# Side-chain edits in a minibinder against a cytoplasmic protein

The target was a cytoplasmic protein, or possibly one domain of it: MSHDDPAVTNPGLYRVMFENERVRVLEYRDEPGDRTRPHRHPDSVMVTLSAFRRRVSSGGHSVELALGAGEARWLGAQEHTGENIGDTATHGIFIELKEPGPASAGDGPAPLGPAPARP

The starting design was a 64-residue minibinder: PSFREVLEAVYELVQAVLRERDPDSRRRFREEIETFRRQAEEIDDPRDRRALREILDFLAALLS

Modelled complex:
Amino acid sequence: MSHDDPAVTNPGLYRVMFENERVRVLEYRDEPGDRTRPHRHPDSVMVTLSAFRRRVSSGGHSVELALGAGEARWLGAQEHTGENIGDTATHGIFIELKEPGPASAGDGPAPLGPAPARP
Amino acid sequence: PSFREVLEAVYELVQAVLRERDPDSRRRFREEIETFRRQAEEIDDPRDRRALREILDFLAALLS
């Protein structure tokens, strides 16, 4: 695990649910007002289990998101900080891809959060 | 198909099924998961086949 791994940097918020040779699944839970330390996600799918509002920040830029329960969104590899700015818990999972090589990943067609798109 | 291509298609199906919250949508999800299991069997790398089977089983249980 590296120093920017979500499960290492934010162990009270991220928990490993499942892991095999090609994917790792993290569960994420927080409460209104909670903030993460900066962490890096690989290419992943985020599945929401509750509705929530969040502010996601990276490199001096931020976006605010409001998502409903039961959504699945592609999250391109990125480093960011998140804050629960709503009045409900954030509950979701991240299905992280373990890549054979770094050049095969890239920006998916609709990256979530403020990370810049890759060419 | 590659491992990533199959998994990305599964993600889009999951979102579509979760937006439609009726019993027919859940049945259709189960049928599409079986289609993805068949596609996973066509991947040549046995590690990738196993990894896809395992994550498809996890998602099916989570979303059932």

Every structure and binding outcome described here was computed, and none was measured.

## 1. R47A

Variant R47A matched the starting design in predicted affinity. Arg47, in the binder's third helix, had rested against target Glu21, which alanine only grazed, while binder Val14 gained contact with target Val47. The long side chain appeared dispensable, and the starting design remained the incumbent.

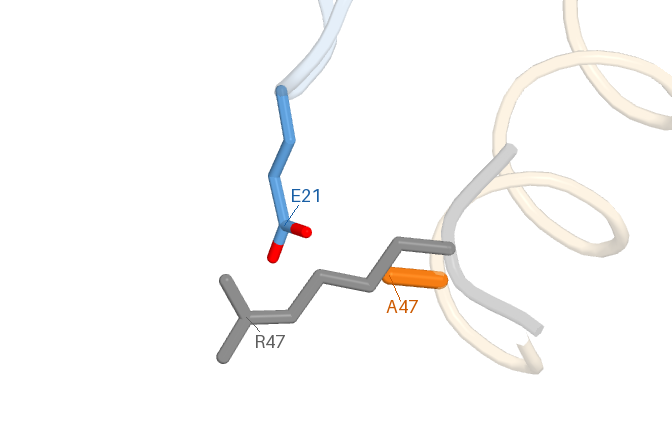
The R47A edit beside target Glu21, with the old side chain in gray, the new one in orange and the target in blue. Throughout, dashed lines are the polar contacts of just the one model drawn; only those that persist from model to model count as bonds in the text.

## 2. Y11D

The Y11D variant was predicted to associate less readily than the incumbent and was dropped. Tyr11, in the binder's first helix, had lain against target Val45, Trp74 and Ile95. With aspartate there, the binder could not be placed reliably. A carboxylate would probably lose favorable contacts with water on this nonpolar patch and receive little in return.

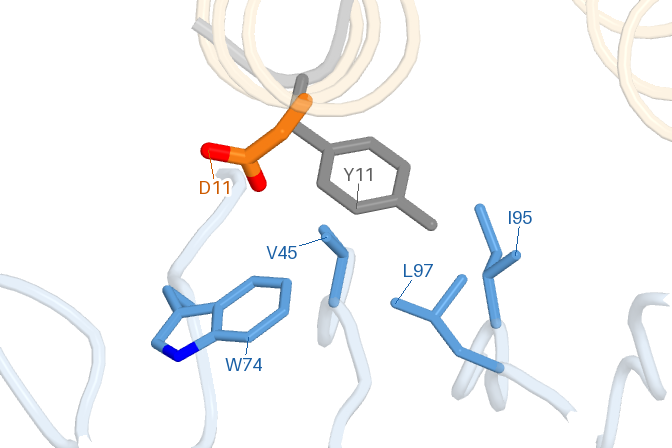
Y11D laid onto the earlier design's pose, with target Val45, Trp74, Ile95 and Leu97.

## 3. Y11I

The Y11I variant's predicted affinity increased greatly, and it became the incumbent. Isoleucine gave up tyrosine's contact with target Trp74 and only brushed Val45, Ala72 and Ile95. The gains came farther along the helix: binder Gln15 met target Glu71 and hydrogen-bonded to the backbone of Ala72, while binder Arg19 hydrogen-bonded to the backbone of target Gly70. A smaller side chain that remained nonpolar may have let the helix settle more favorably.

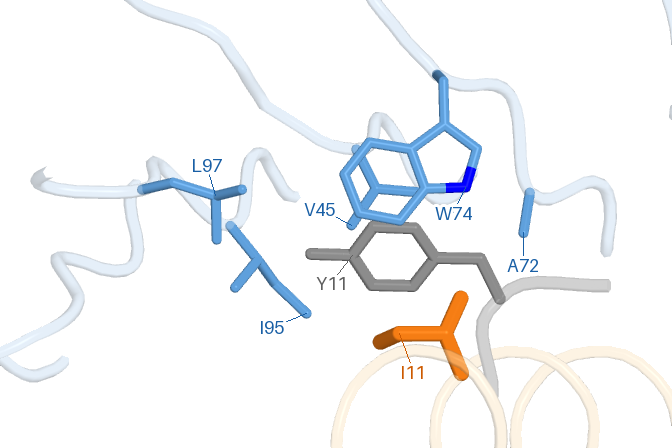
Y11I among target Val45, Ala72, Trp74, Ile95 and Leu97.

## 4. E54F

E54F was a large downgrade to predicted binding and was not kept. Glu54, in the binder's third helix, had leaned on target Phe18 and hydrogen-bonded to Asn20. A phenylalanine side chain cannot form that bond, which may explain why no dependable arrangement of the complex emerged.

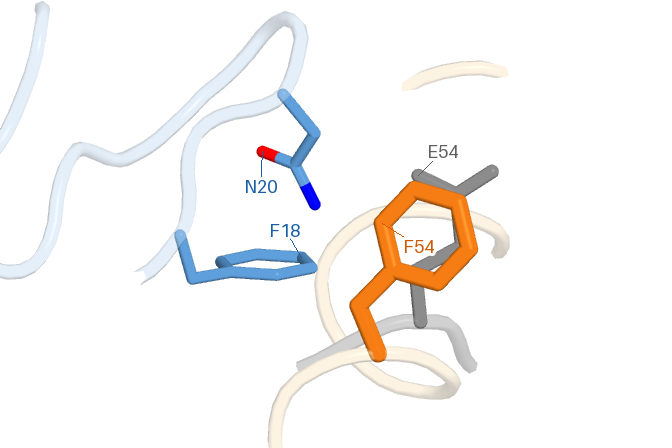
E54F laid onto the earlier design's pose, with target Phe18 and Asn20.

## 5. F3L

With F3L on the binder, predicted affinity fell far below that of the incumbent, which was retained. Phe3, at the start of the first helix, had touched target Arg22 and Val23, whereas leucine reached only Arg22. Binder Arg4 exchanged its contact with target Gly101 for a salt bridge to Asp43, and binder Leu18 and Arg19 lost their packing against target Leu49 and Gly70, respectively. The ring's shape may have helped seat the helix.

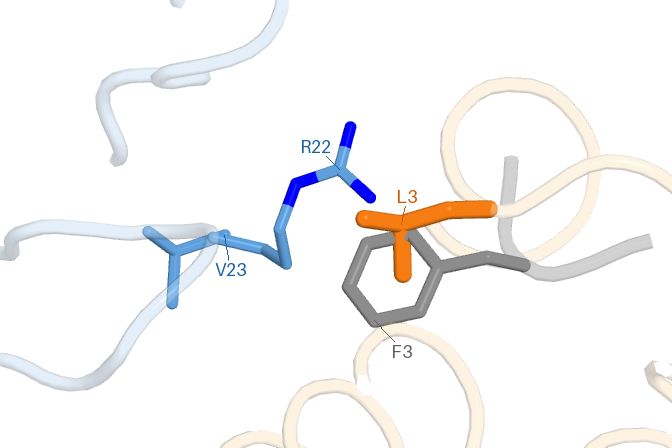
F3L beside target Arg22 and Val23.

## 6. L18K

The L18K variant was expected to bind far less readily than the incumbent and was discarded. Leu18, late in the binder's first helix, had nestled against target loop residues Leu49 and Gly70. Lysine kept only Gly70, and binder Arg19 no longer packed against that glycine. A charged side chain was probably ill suited to the nonpolar surface around target Leu49.

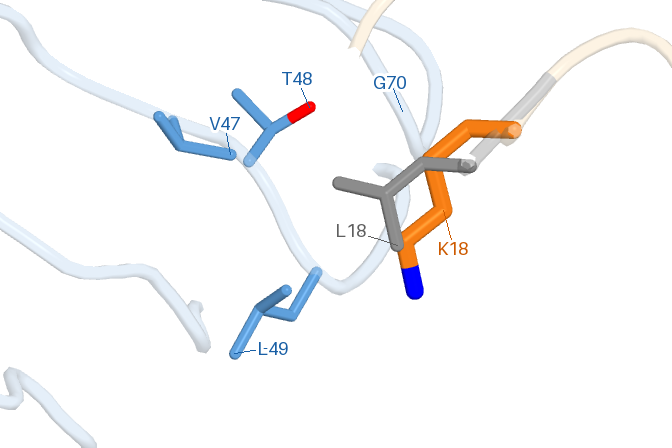
L18K near target Val47, Thr48, Leu49 and Gly70.

## 7. F58V

The F58V variant's computed affinity decreased sharply, so the incumbent stood. Phe58, in the binder's third helix, had covered target strand residues Met17, Phe18 and Val25. With valine, the binder's placement became uncertain. The short, branched side chain probably could not span this hydrophobic surface, and valine is also less favorable in helices.

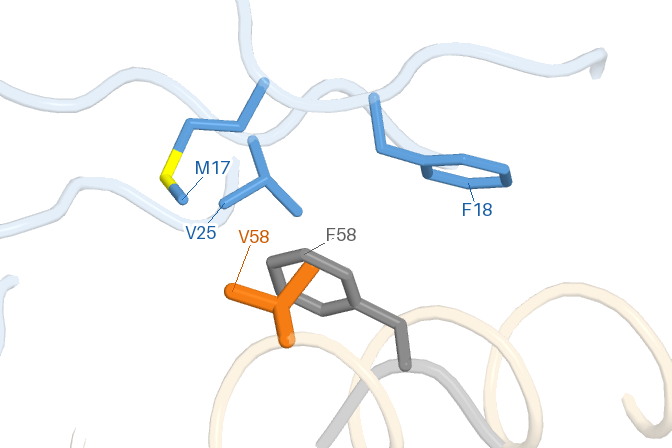
F58V with target Met17, Phe18 and Val25.

## 8. E54N

E54N amounted to a severe downgrade in modelled binding and was rejected. The variant had no trustworthy binding geometry to compare with the contacts of binder Glu54 at target Phe18 and Asn20. Asparagine can form hydrogen bonds, but it is shorter than glutamate, uncharged and a poorer helix former. Polarity alone appeared insufficient here.

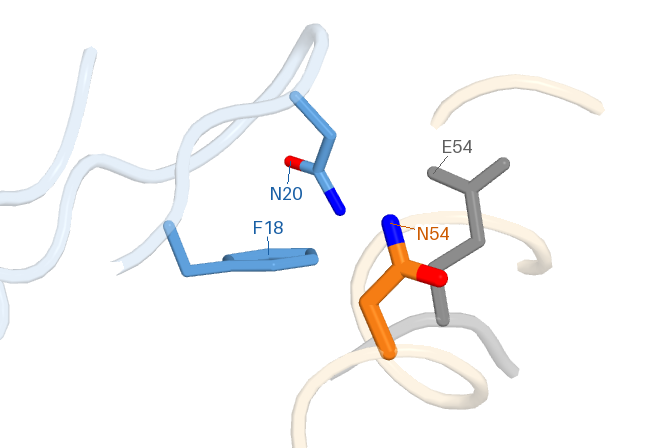
E54N laid onto the earlier design's pose, with target Phe18 and Asn20.

## 9. E8R

Variant E8R roughly equalled the incumbent in predicted affinity and did not replace it. At this site in the binder's first helix, both glutamate and arginine lay against target Trp74. The tolerated charge reversal suggested a contact made through the methylene groups common to both side chains.

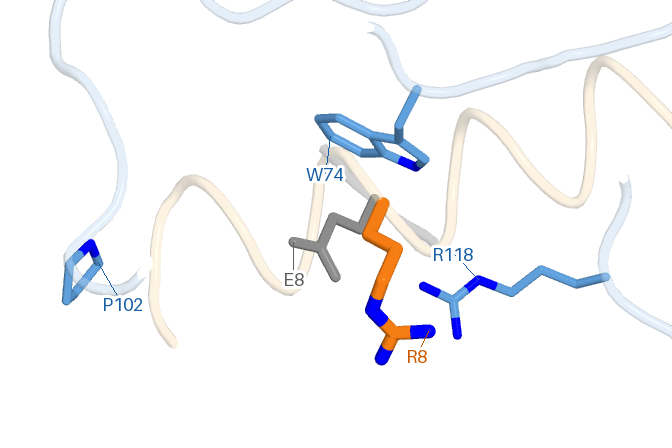
E8R near target Trp74, Pro102 and Arg118.

## 10. F3Y

The F3Y variant was predicted to associate much less readily than the incumbent and was set aside. Like leucine, tyrosine kept the contact with target Arg22 but lost Val23, and binder Arg4 again parted from target Gly101. An aromatic ring was therefore not enough. The added hydroxyl may have prevented the fit that phenylalanine achieved.

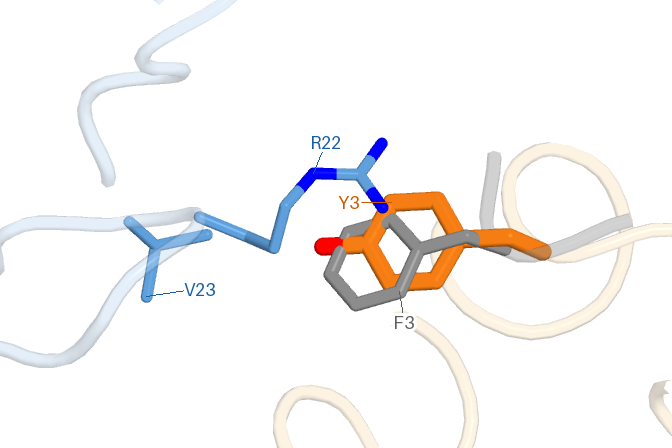
F3Y beside target Arg22 and Val23.

## 11. E42Q

The E42Q variant's predicted affinity was maintained, leaving the incumbent in place. Neither side chain at this position in the binder's second helix touched the target consistently. Even so, binder Arg4, Leu18 and Arg19 lost their packing against target Gly101, Leu49 and Gly70, respectively. Because those losses were tolerated here, they were unlikely by themselves to explain the declines with F3L, F3Y and L18K.

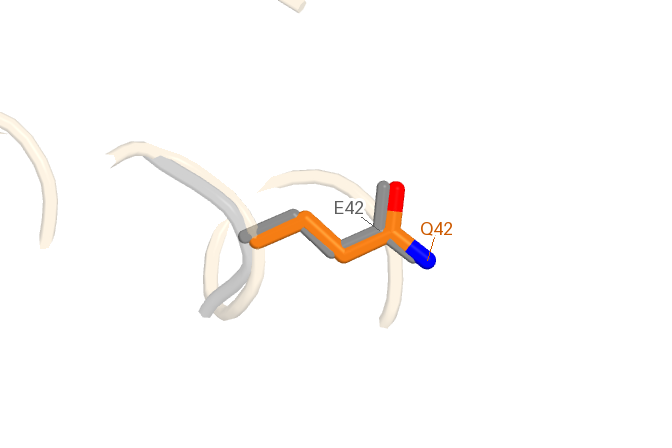
The E42Q edit, with no target residue close enough to be drawn.

## 12. F58L

F58L proved a major downgrade to predicted binding and was not adopted. Without the ring of binder Phe58 over target Met17, Phe18 and Val25, no convincing bound arrangement was found. Leucine is hydrophobic and favors helices, so this result and F58V together pointed to a need for a broad aromatic surface.

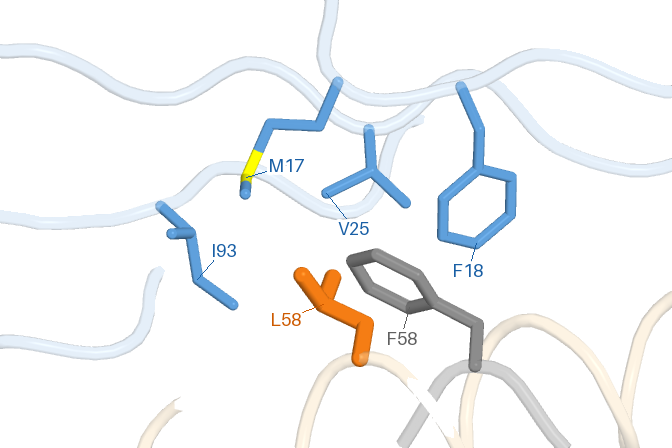
F58L with target Met17, Phe18, Val25 and Ile93.

## 13. L59F

With L59F on the binder, predicted affinity increased, and Y11I/L59F became the incumbent. Leu59, in the third helix, had touched target Ile95 in the starting design but had no lasting target contact after Y11I. Phenylalanine reached Ile95, plausibly filling a hydrophobic gap. Meanwhile, binder Gln15 moved its hydrogen bond from the backbone of target Ala72 to that of Gly70, and binder Arg4 left target Gly101.

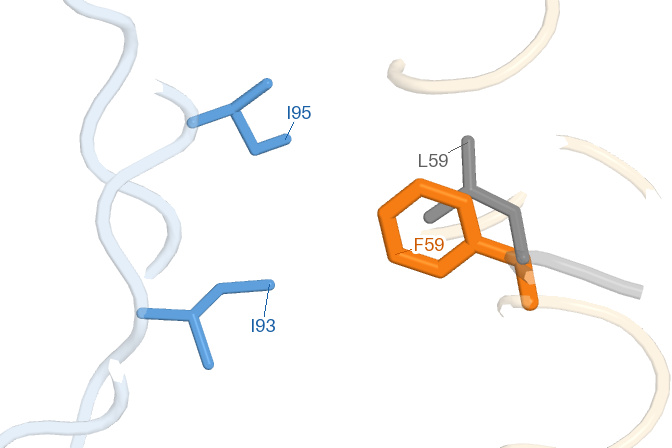
L59F beside target Ile93 and Ile95.

## 14. E54F

Made on the new incumbent, the E54F variant was again predicted to bind far less readily and was dropped. Phenylalanine lay against target Phe18 and Val25, but the hydrogen bond to Asn20 vanished and the binder shifted. Binder Ile11 lost target Ile95, while binder Gln15 left target Glu71 and moved its hydrogen bond from Gly70 back to Ala72. New packing by binder Arg47 and Asp48 against target Glu21 and Arg22 apparently did not compensate, suggesting that glutamate helped hold the binder in register.

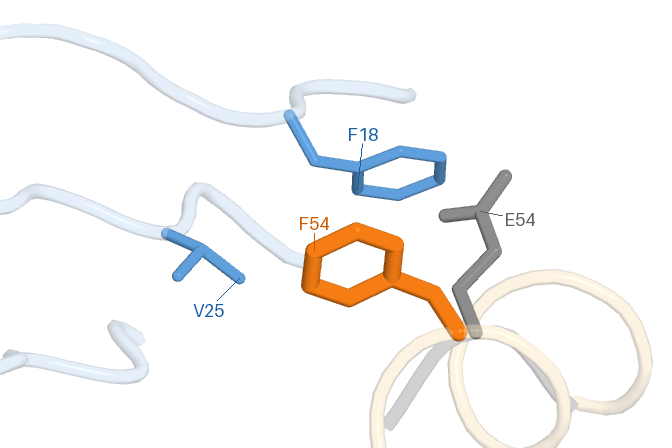
E54F with target Phe18 and Val25, the old binder laid onto the new pose.

## 15. F58L

The F58L variant's computed affinity again decreased steeply, and binder Phe58 was retained. This time the contacts could be read: leucine touched target Met17 and Phe18 but missed Val25. Binder Ile11 lost target Ile95, and hydrogen bonds from binder Gln15 to target Gly70 and from the backbone of binder Ala51 to target Asn20 disappeared. Although binder Arg47 gained packing with target Glu21, the smaller side chain seemed to loosen both contacting helices.

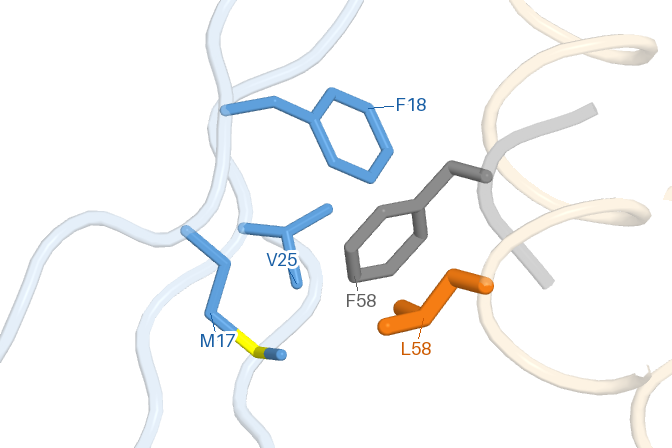
F58L with target Met17, Phe18 and Val25.

## 16. R47A

R47A was once more a neutral edit for predicted binding and was not carried forward. Binder Arg47 had only skimmed target Glu21 in the incumbent, whereas alanine sat against it. This reversed the contact change seen in the first variant yet gave the same outcome, so that packing probably contributed little.

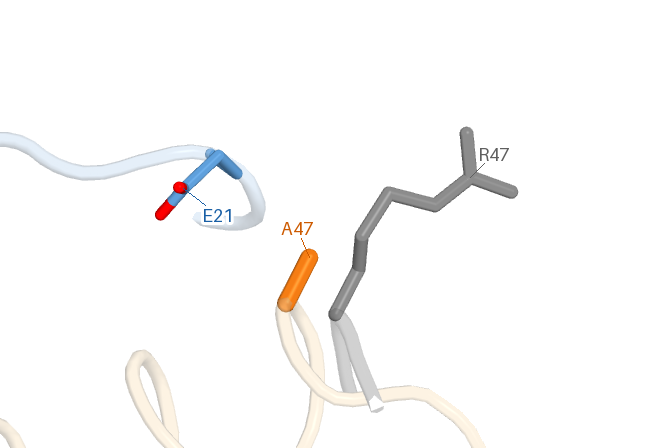
R47A beside target Glu21.

## 17. R50E

Variant R50E had about the same predicted affinity as the incumbent, which stayed unchanged. Arg50, in the binder's third helix, had formed a salt bridge with target Glu21, whereas glutamate made no persistent contact. Binder Arg47 took over the salt bridge and packed against Glu21, and binder Phe58 gained contact with target Ile93. The neighboring arginine may thus have masked the cost of reversing the charge.

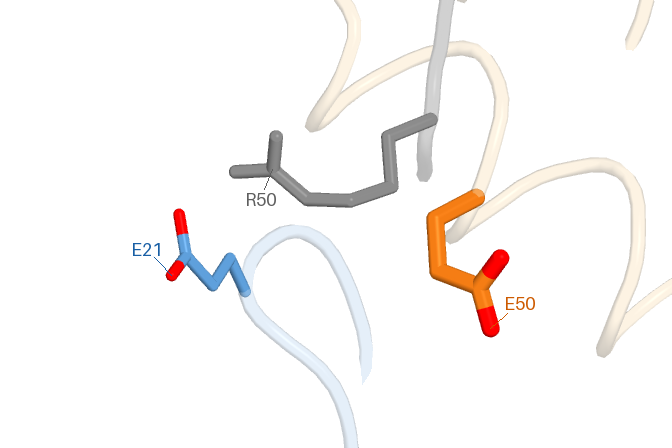
R50E beside target Glu21.

## The final design and the target's preferences

The best design was Y11I/L59F, with a confidently modelled interface and far better predicted binding than the start: PSFREVLEAVIELVQAVLRERDPDSRRRFREEIETFRRQAEEIDDPRDRRALREILDFFAALLS

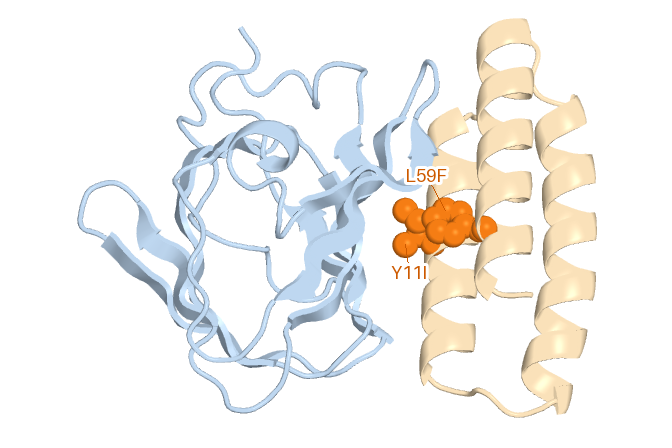
The whole final complex, with the target in pale blue, the binder in pale orange and the side chains changed by Y11I/L59F as orange spheres.

The predictions favored a binder that laid nonpolar side chains from its first and third helices across the target's strands. On the third helix, Ile55 and Phe58 together covered target Met17, Phe18, Val23 and Val25, while Phe59 reached target Ile95. On the first, a compact hydrophobic residue at position 11 suited target Val45 and Ile95, flanked by Phe3 against target Arg22 and Leu18 against target Leu49 and Gly70.

Polar contacts with the target's loops completed the favored interface. Binder Glu54, hydrogen-bonded to target Asn20, tolerated neither replacement tried. Binder Gln15 and Arg19 bonded to the backbone of target Gly70, the backbone of binder Ala51 bonded to target Asn20, and binder Asp48 paired with target Arg22, although no edit tested these positions directly. Binder positions 8, 42, 47 and 50 accepted the edits tried, but an arginine always remained at 47 or 50, near target Glu21.

The predictions argued against aspartate at binder position 11, lysine at 18, leucine or tyrosine at 3, phenylalanine or asparagine at 54, and smaller aliphatic side chains at 58.